Target: antibiotic biosynthesis monooxygenase from Flavobacteriales

Target sequence: MSYLYQVIIIVVPPSEMKSVFDRMHAVLVQNNFEFEEEPFDSVYLADIETDDGSDYVFESKWINPESKQERDAVIERLSTHRTGGIVNYRSITEEFEESAPYDVRVEFRSLDNQTIESIAIATRSALYNAHTTVYDGIIATLLDTMDVIGIAKGVDYPYEWSEAEVAQLIKKGMLEATHPRLWYQKGNV

Starting minibinder: KVLTKSLKEIKKLFEELKEKLSDDPEKFYEDFSAIVEEVKEKKEKAKSDEDEEQLEEFYEDLKDAYYPYKRKKKSPKEFIKDILSLF

Structure prediction before any mutation:
């Protein structure tokens, strides 16, 4: 892991993934974020079937959608595809500090490589620490407006609880209420 | 800070861009974008953790420097100066 990231994992029923993303997008736009665009990577598509005609060859790639229609189609695919991907956002605020430009990654995640079952908000830990109110405000808004199964947060350290393991425990209702990464779990208020 | 070979090569590309700085915004963007693609390729092909870490840090810092230029808060000359200060 080349950077320390603050990651907030939202466990969502698969049937609600698109609506959760649409709401998250609206909240990010309200907080002066927009989709990342060229020359920087915008959307990552994981484990897609290629057009080379061979039996079930899969690749992963970054793309930059050129229109709203293309972006909407790609996001629809991300919310329903068996593995997932990433959508990058950038801040459009005109007041940048030298060390702390605002960016965010939204990650569609499969817990079993079959179904997208969580969505994550990730940012560099330095950015999170500099702008905690913005990021925590986004999460608070999502909690107020959506029926999510649970939310976990923390940094992505290889020697701690993996994000996938925590998300699985939340999905099964098995994460203990005192777990240090638990932010919210349905039924554990 | 000791730059990896990959970052030294990228620095040279930006030094060359500074020397050939175009008044045509479209040409400048094409030249800048080509260097960003080189950074992405070197990141993907990085062989060591140190190389990968320096390239990822630089890529993120490059994005941070790009915003003021893109939003017309900085000229291409000021932007290249900011980029070269990242090394």

All structures and binding outcomes described here are computed predictions, not experimental measurements.

## Variant 1

With Y29->K/E56->L/Y66->V, the binder ranks far lower than the starting design, which is retained. Originally, binder Y29 rests against target P39, binder Y66 covers target P39 and F40, and binder E56 meets target Y3. The variant cannot be placed reliably. Losing aromatic rings around target P39 is a plausible cause, but the mutations are not tested separately.

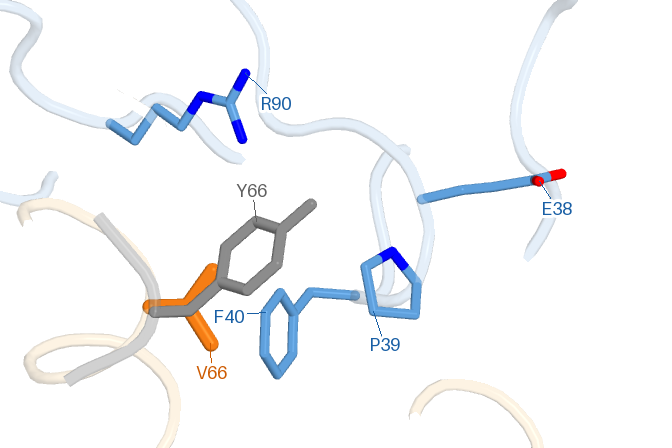
Y66->V overlaid on the earlier pose near target P39 and F40, with the old side chain gray, the new one orange and target residues blue. In every panel, a dashed line is a polar contact in that particular model; only those that persist from model to model count as bonds in the text.

## Variant 2

E56->W/Y59->K/P68->V ranks lower than the starting design. Binder W56 spreads across target Y3, Y5 and P158, while V68 remains peripheral. Binder K59 forms a salt bridge with target D41 but gives up the tyrosine's hydrogen bond to that residue's backbone and its packing against target F40. Binder L62 also loses its packing there, so uncovering this phenylalanine may outweigh the new contacts.

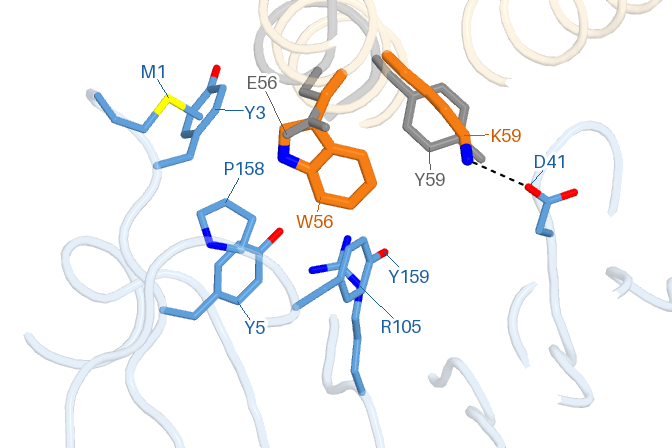
E56->W and Y59->K with target Y3, Y5, D41 and P158.

## Variant 3

The ranking is essentially unchanged by E60->D/D64->Q, and the starting design stays. Binder D60, like the glutamate, lies against target R124 and near the like-charged target D103. Binder Q64 loses the salt bridge to target R124 and the packing against target P101, but also removes a negative charge near target D103. These effects may cancel.

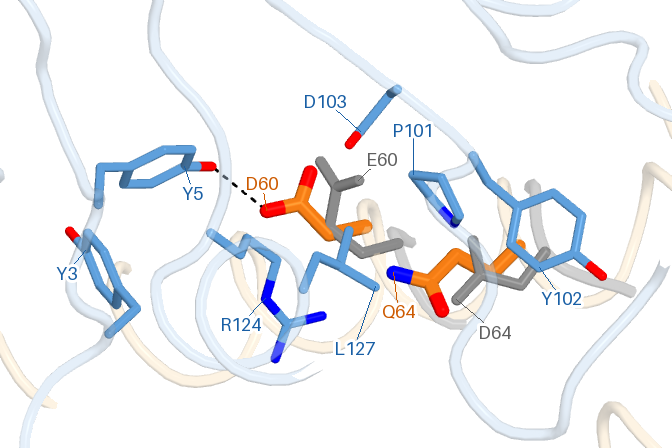
E60->D and D64->Q with target P101, D103 and R124.

## Variant 4

F32->D/Y67->N ranks far lower than the starting design. Binder F32 normally contacts target P39, and binder Y67 hydrogen-bonds to target E36 while leaning on target R90. No dependable pose emerges for the variant. Small polar side chains probably cannot replace the surface these rings supply, and aspartate adds charge near an acidic target loop.

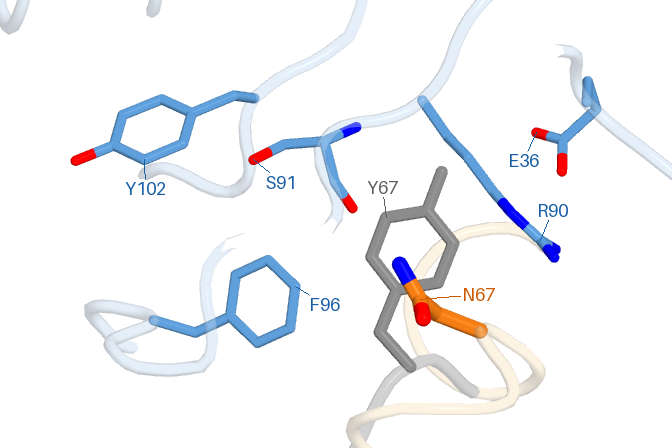
Y67->N overlaid on the earlier pose near target E36 and R90.

## Variant 5

V2->P/E53->D ranks higher and becomes the best design so far, so both mutations are carried forward. Binder E53 only grazes target S2, whereas the shorter D53 settles against target M1 and S2. Elsewhere, binder D61 gains a hydrogen bond to target Y3 and binder R71 gains one to the backbone of target S91, while binder E56 stops packing against target Y3. Binder position 2 makes no lasting contact, although an indirect effect of proline on its loop is possible.

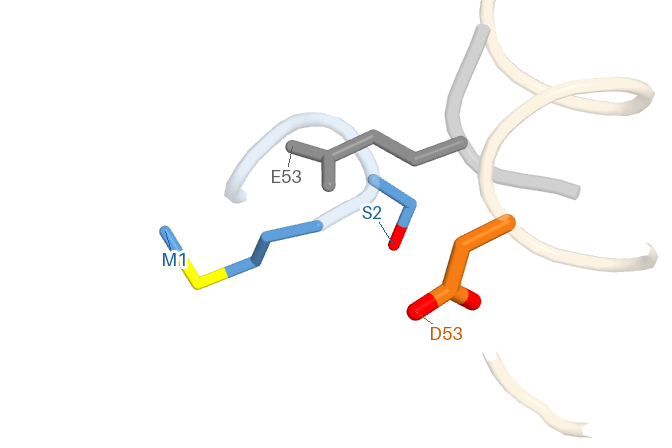
E53->D with target M1 and S2.

## Variant 6

D53->E/R71->K/K72->E ranks about level with the best design so far and is not adopted. The restored binder E53 hydrogen-bonds to target S2. Binder K71 exchanges contacts with target S91 and I92 for packing against target F96, and binder E72 stays out of contact. The tie suggests that these positions tolerate some change, and cautions against crediting D53 alone for the previous gain.

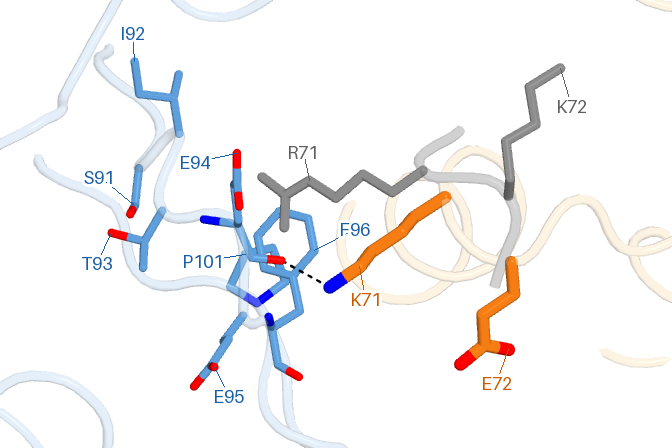
R71->K and K72->E with target S91, I92 and F96.

## Variant 7

Introducing D53->K/Y59->R/Y67->F gives a variant that ranks far lower than the best design so far. Its pose is uncertain, leaving only the earlier contacts as a guide. Binder F67 lacks the hydroxyl that can bond to target E36, binder R59 replaces a ring lying against target F40, and binder K53 reverses the charge beside target M1 and S2. Any of these could contribute.

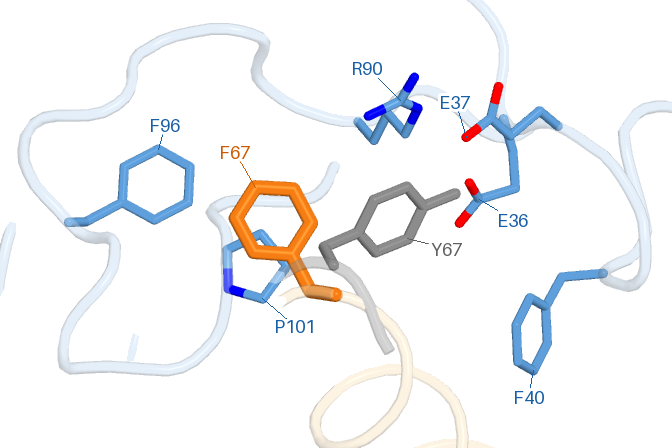
Y67->F with target E36, F40 and R90.

## Variant 8

S33->Q/R71->H ranks lower than the best design so far. Binder Q33 merely brushes target E38 and P39. Binder H71 loses both the hydrogen bond to the backbone of target S91 and the packing against target I92, perhaps because histidine lacks arginine's reach. Binder D53 also slips away from target S2.

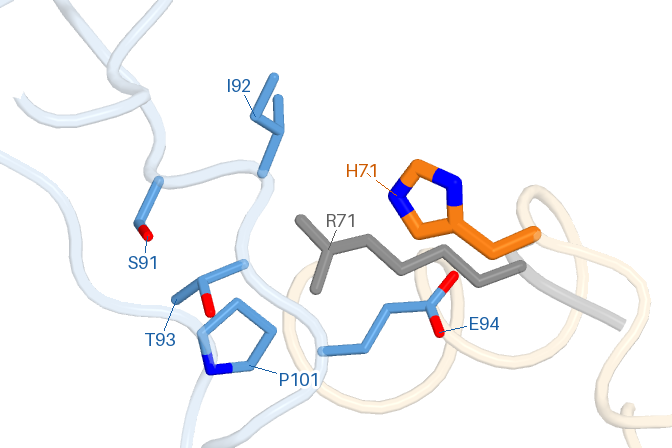
R71->H with target S91 and I92.

## Variant 9

Against the best design so far, L62->Y/K63->M/K70->Y ranks far lower. Beforehand, binder K63 lies along target F40, binder L62 skims the same ring, and binder K70 forms a salt bridge with target E37. The new contacts cannot be assigned with confidence. Removing both lysines probably spoils the charge match with this acidic loop, and the bulkier Y62 may add crowding.

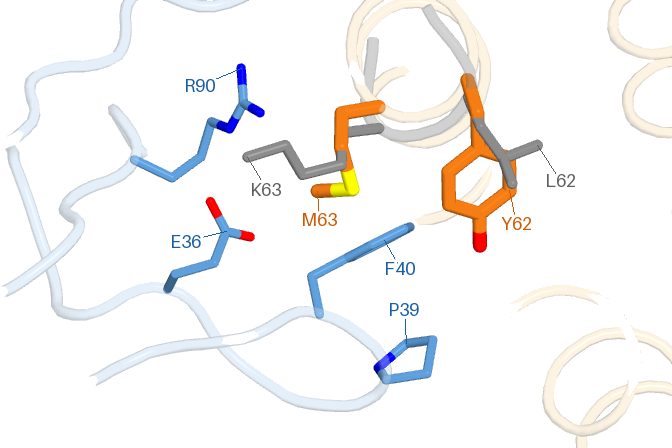
L62->Y and K63->M overlaid on the earlier pose near target E36, F40 and R90.

## Variant 10

L62->M/Y66->V also ranks far lower than the best design so far. Binder M62 now packs against target F40, and binder V66 still reaches that ring, but binder V66 and F32 both lack the earlier packing against target P39. New contacts, including binder S33 against target P39, do not compensate. Valine seems too small to cover the proline and phenylalanine together.

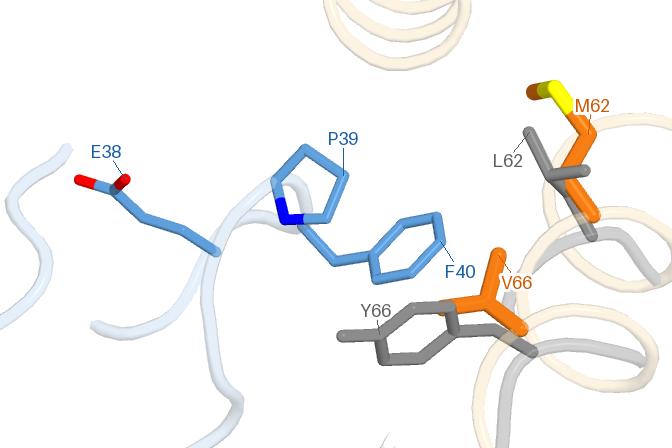
L62->M and Y66->V with target E38, P39 and F40.

## Variant 11

With D53->N/Y66->F/K73->H, the binder ranks lower than the best design so far. Binder F66 keeps target F40 but loses target P39, suggesting that even the tyrosine hydroxyl may matter. However, binder N53 also loses target M1 and S2, and binder H73 loses target E97, so the cost cannot be assigned to one position.

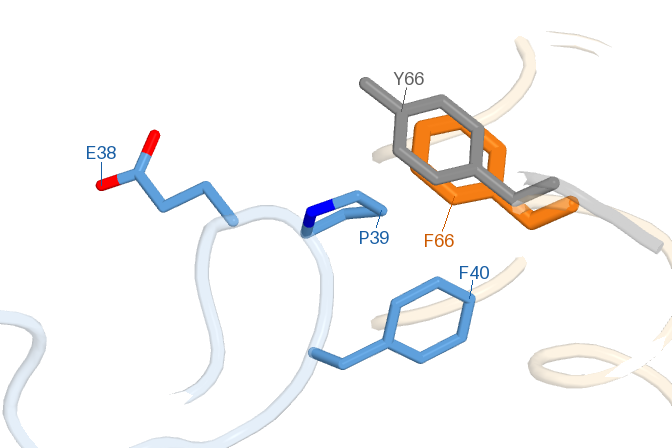
Y66->F with target E38, P39 and F40.

## Variant 12

E56->N/E60->Y/K73->G ranks lower than the best design so far. Binder Y60 packs against target Y3 and R124, hydrogen-bonds to target Y5 and removes the like charge near target D103, all apparently favorable. Yet binder N56 finds no stable partner, binder G73 loses target E97, and binder D53 loses its packing against target S2. Those losses, or a more flexible glycine-containing loop, may outweigh the gains.

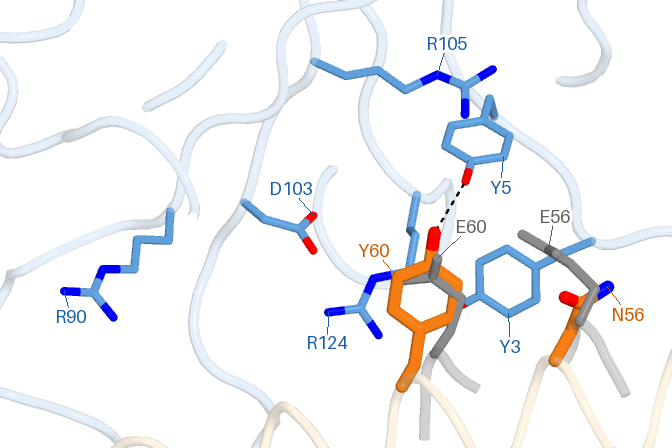
E56->N and E60->Y with target Y3, Y5, D103 and R124.

## Variant 13

The combination E56->D/Y66->E/K73->N ranks far lower than the best design so far and yields no trustworthy pose. Binder E66 replaces the ring covering target P39 and F40 with a negative charge near acidic target residues, a likely mismatch. The changes to binder K73, which contacts target E97, and binder E56, which grazes target R105, may also contribute.

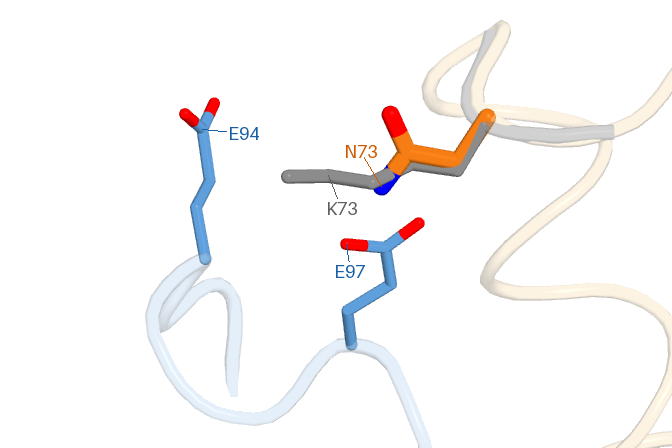
K73->N overlaid on the earlier pose near target E94 and E97.

## Variant 14

P25->R/E52->Y/E56->N ranks higher, and all three mutations are kept in the new best design so far. Binder Y52 packs against target P158 and Y159, ring-shaped side chains that suit an aromatic partner and that E52 does not engage. Binder N56 exchanges a marginal contact with target R105 for a hydrogen bond to target Y5, to which binder E60 now also bonds. Binder position 25 remains out of contact. Because N56 makes no such bond in variant 12, its contribution probably depends on its neighbors.

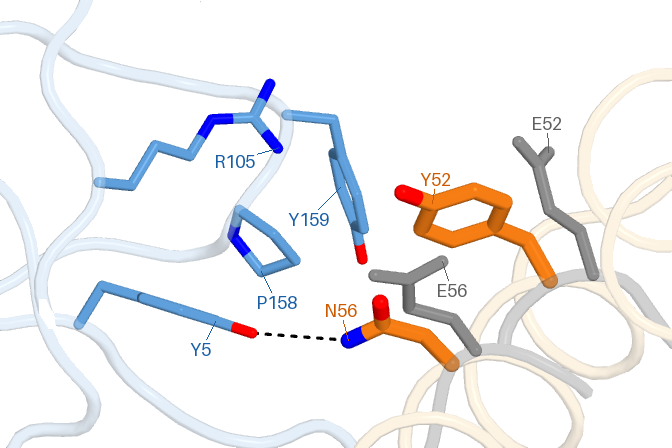
E52->Y and E56->N with target Y5, R105, P158 and Y159.

## Variant 15

Relative to this new design, E37->Q/Y52->Q/Y66->Q ranks far lower. Binder Q52 loses target P158 and Y159, binder Q66 retains target F40 but not P39, and binder position 37 stays marginal. Hydrogen bonds from binder N56 and E60 to target Y5, and from binder Y67 to target E36, also disappear despite some new contacts elsewhere. The replaced tyrosines may help seat the whole third helix.

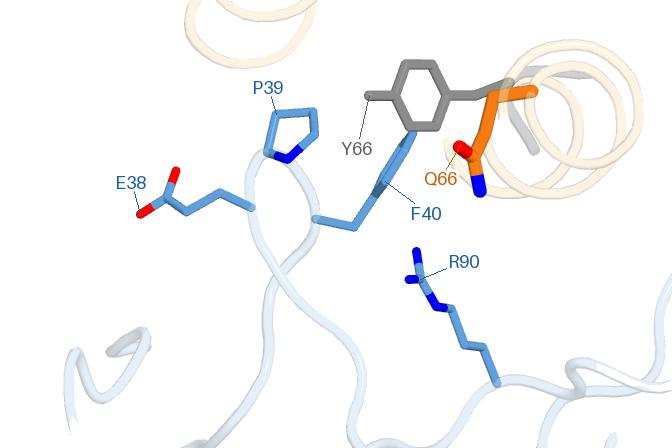
Y66->Q with target E38, P39, F40 and R90.

## Variant 16

K40->E/K63->L ranks far lower than the best design so far, and its placement is unreliable. In the parent, binder K40 forms a salt bridge with target D41 and hydrogen-bonds to the backbone of target P39, while binder K63 pairs with target E36 and lies against target F40. Neither replacement can keep its salt bridge, and glutamate would be expected to repel target D41.

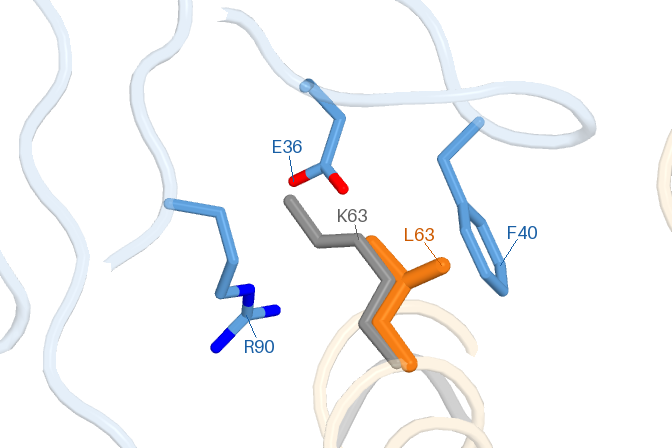
K63->L overlaid on the earlier pose near target E36, F40 and R90.

## Variant 17

After K8->L/S33->N, the binder ranks lower than the best design so far. Binder N33 packs against target P39, which the serine only brushes, and binder position 8 has no persistent target contact in either form. These contacts do not explain the decline.

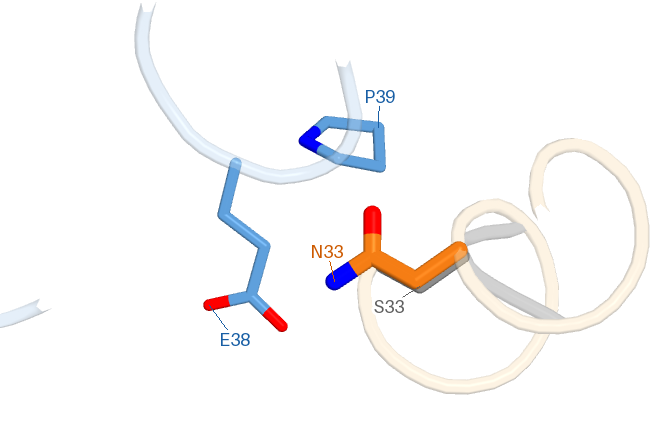
S33->N with target E38 and P39.

## Variant 18

S33->N/A65->L likewise ranks lower than the best design so far. Binder N33 again meets target P39, but here binder Y29 loses its packing against that proline. Binder position 65 makes no steady contact before or after. Every variant that enlarges S33 ranks lower, hinting that a small residue fits better, although each carries another mutation.

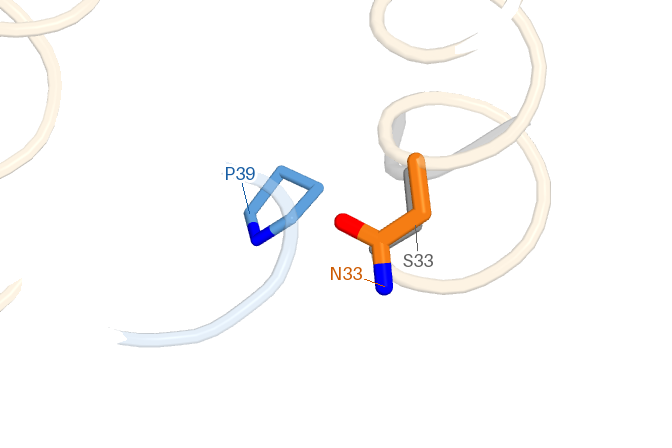
S33->N with target P39.

## Final design

Variant 14 is the overall best, ranking far higher than the starting design with a confidently predicted interface. It carries V2->P/P25->R/E52->Y/E53->D/E56->N.

Final sequence: KPLTKSLKEIKKLFEELKEKLSDDREKFYEDFSAIVEEVKEKKEKAKSDEDYDQLNEFYEDLKDAYYPYKRKKKSPKEFIKDILSLF

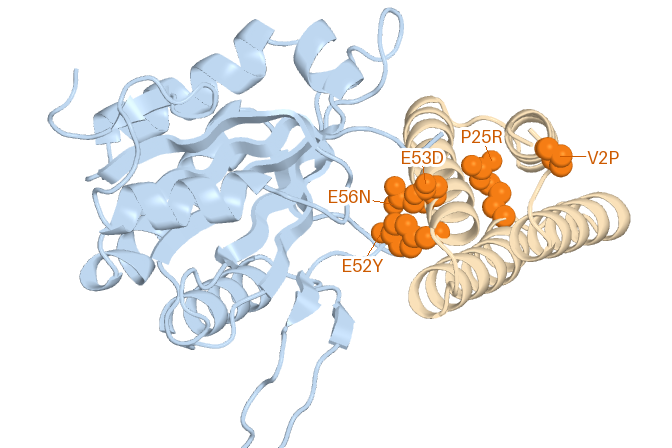
The final complex, with the target pale blue, the binder pale orange and side chains that differ from the start as orange spheres.

The predictions favor a binder that surrounds target P39 and F40 with aromatic and nonpolar side chains, here Y29, F32 and V36 on the second helix and Y59 and Y66 on the third. The neighboring target acids are matched by lysines, with binder K40, K63 and K70 pairing with target D41, E36 and E37, respectively. Binder Y67 adds a hydrogen bond to target E36.

Beyond this loop, the favored design places an aromatic residue at binder position 52 against target P158 and Y159. Polar binder residues N56, E60 and D61 hydrogen-bond to target Y5 or Y3. Binder D53 meets target S2 and binder D64 pairs with target R124, although both positions appear more tolerant.

The predictions argue against replacing binder Y66, Y59 or Y67, removing the interface lysines, adding negative charge beside the acidic loop, or enlarging binder S33. Because every variant combines mutations, these preferences are inferences about individual positions, and an added contact alone does not ensure better predicted binding.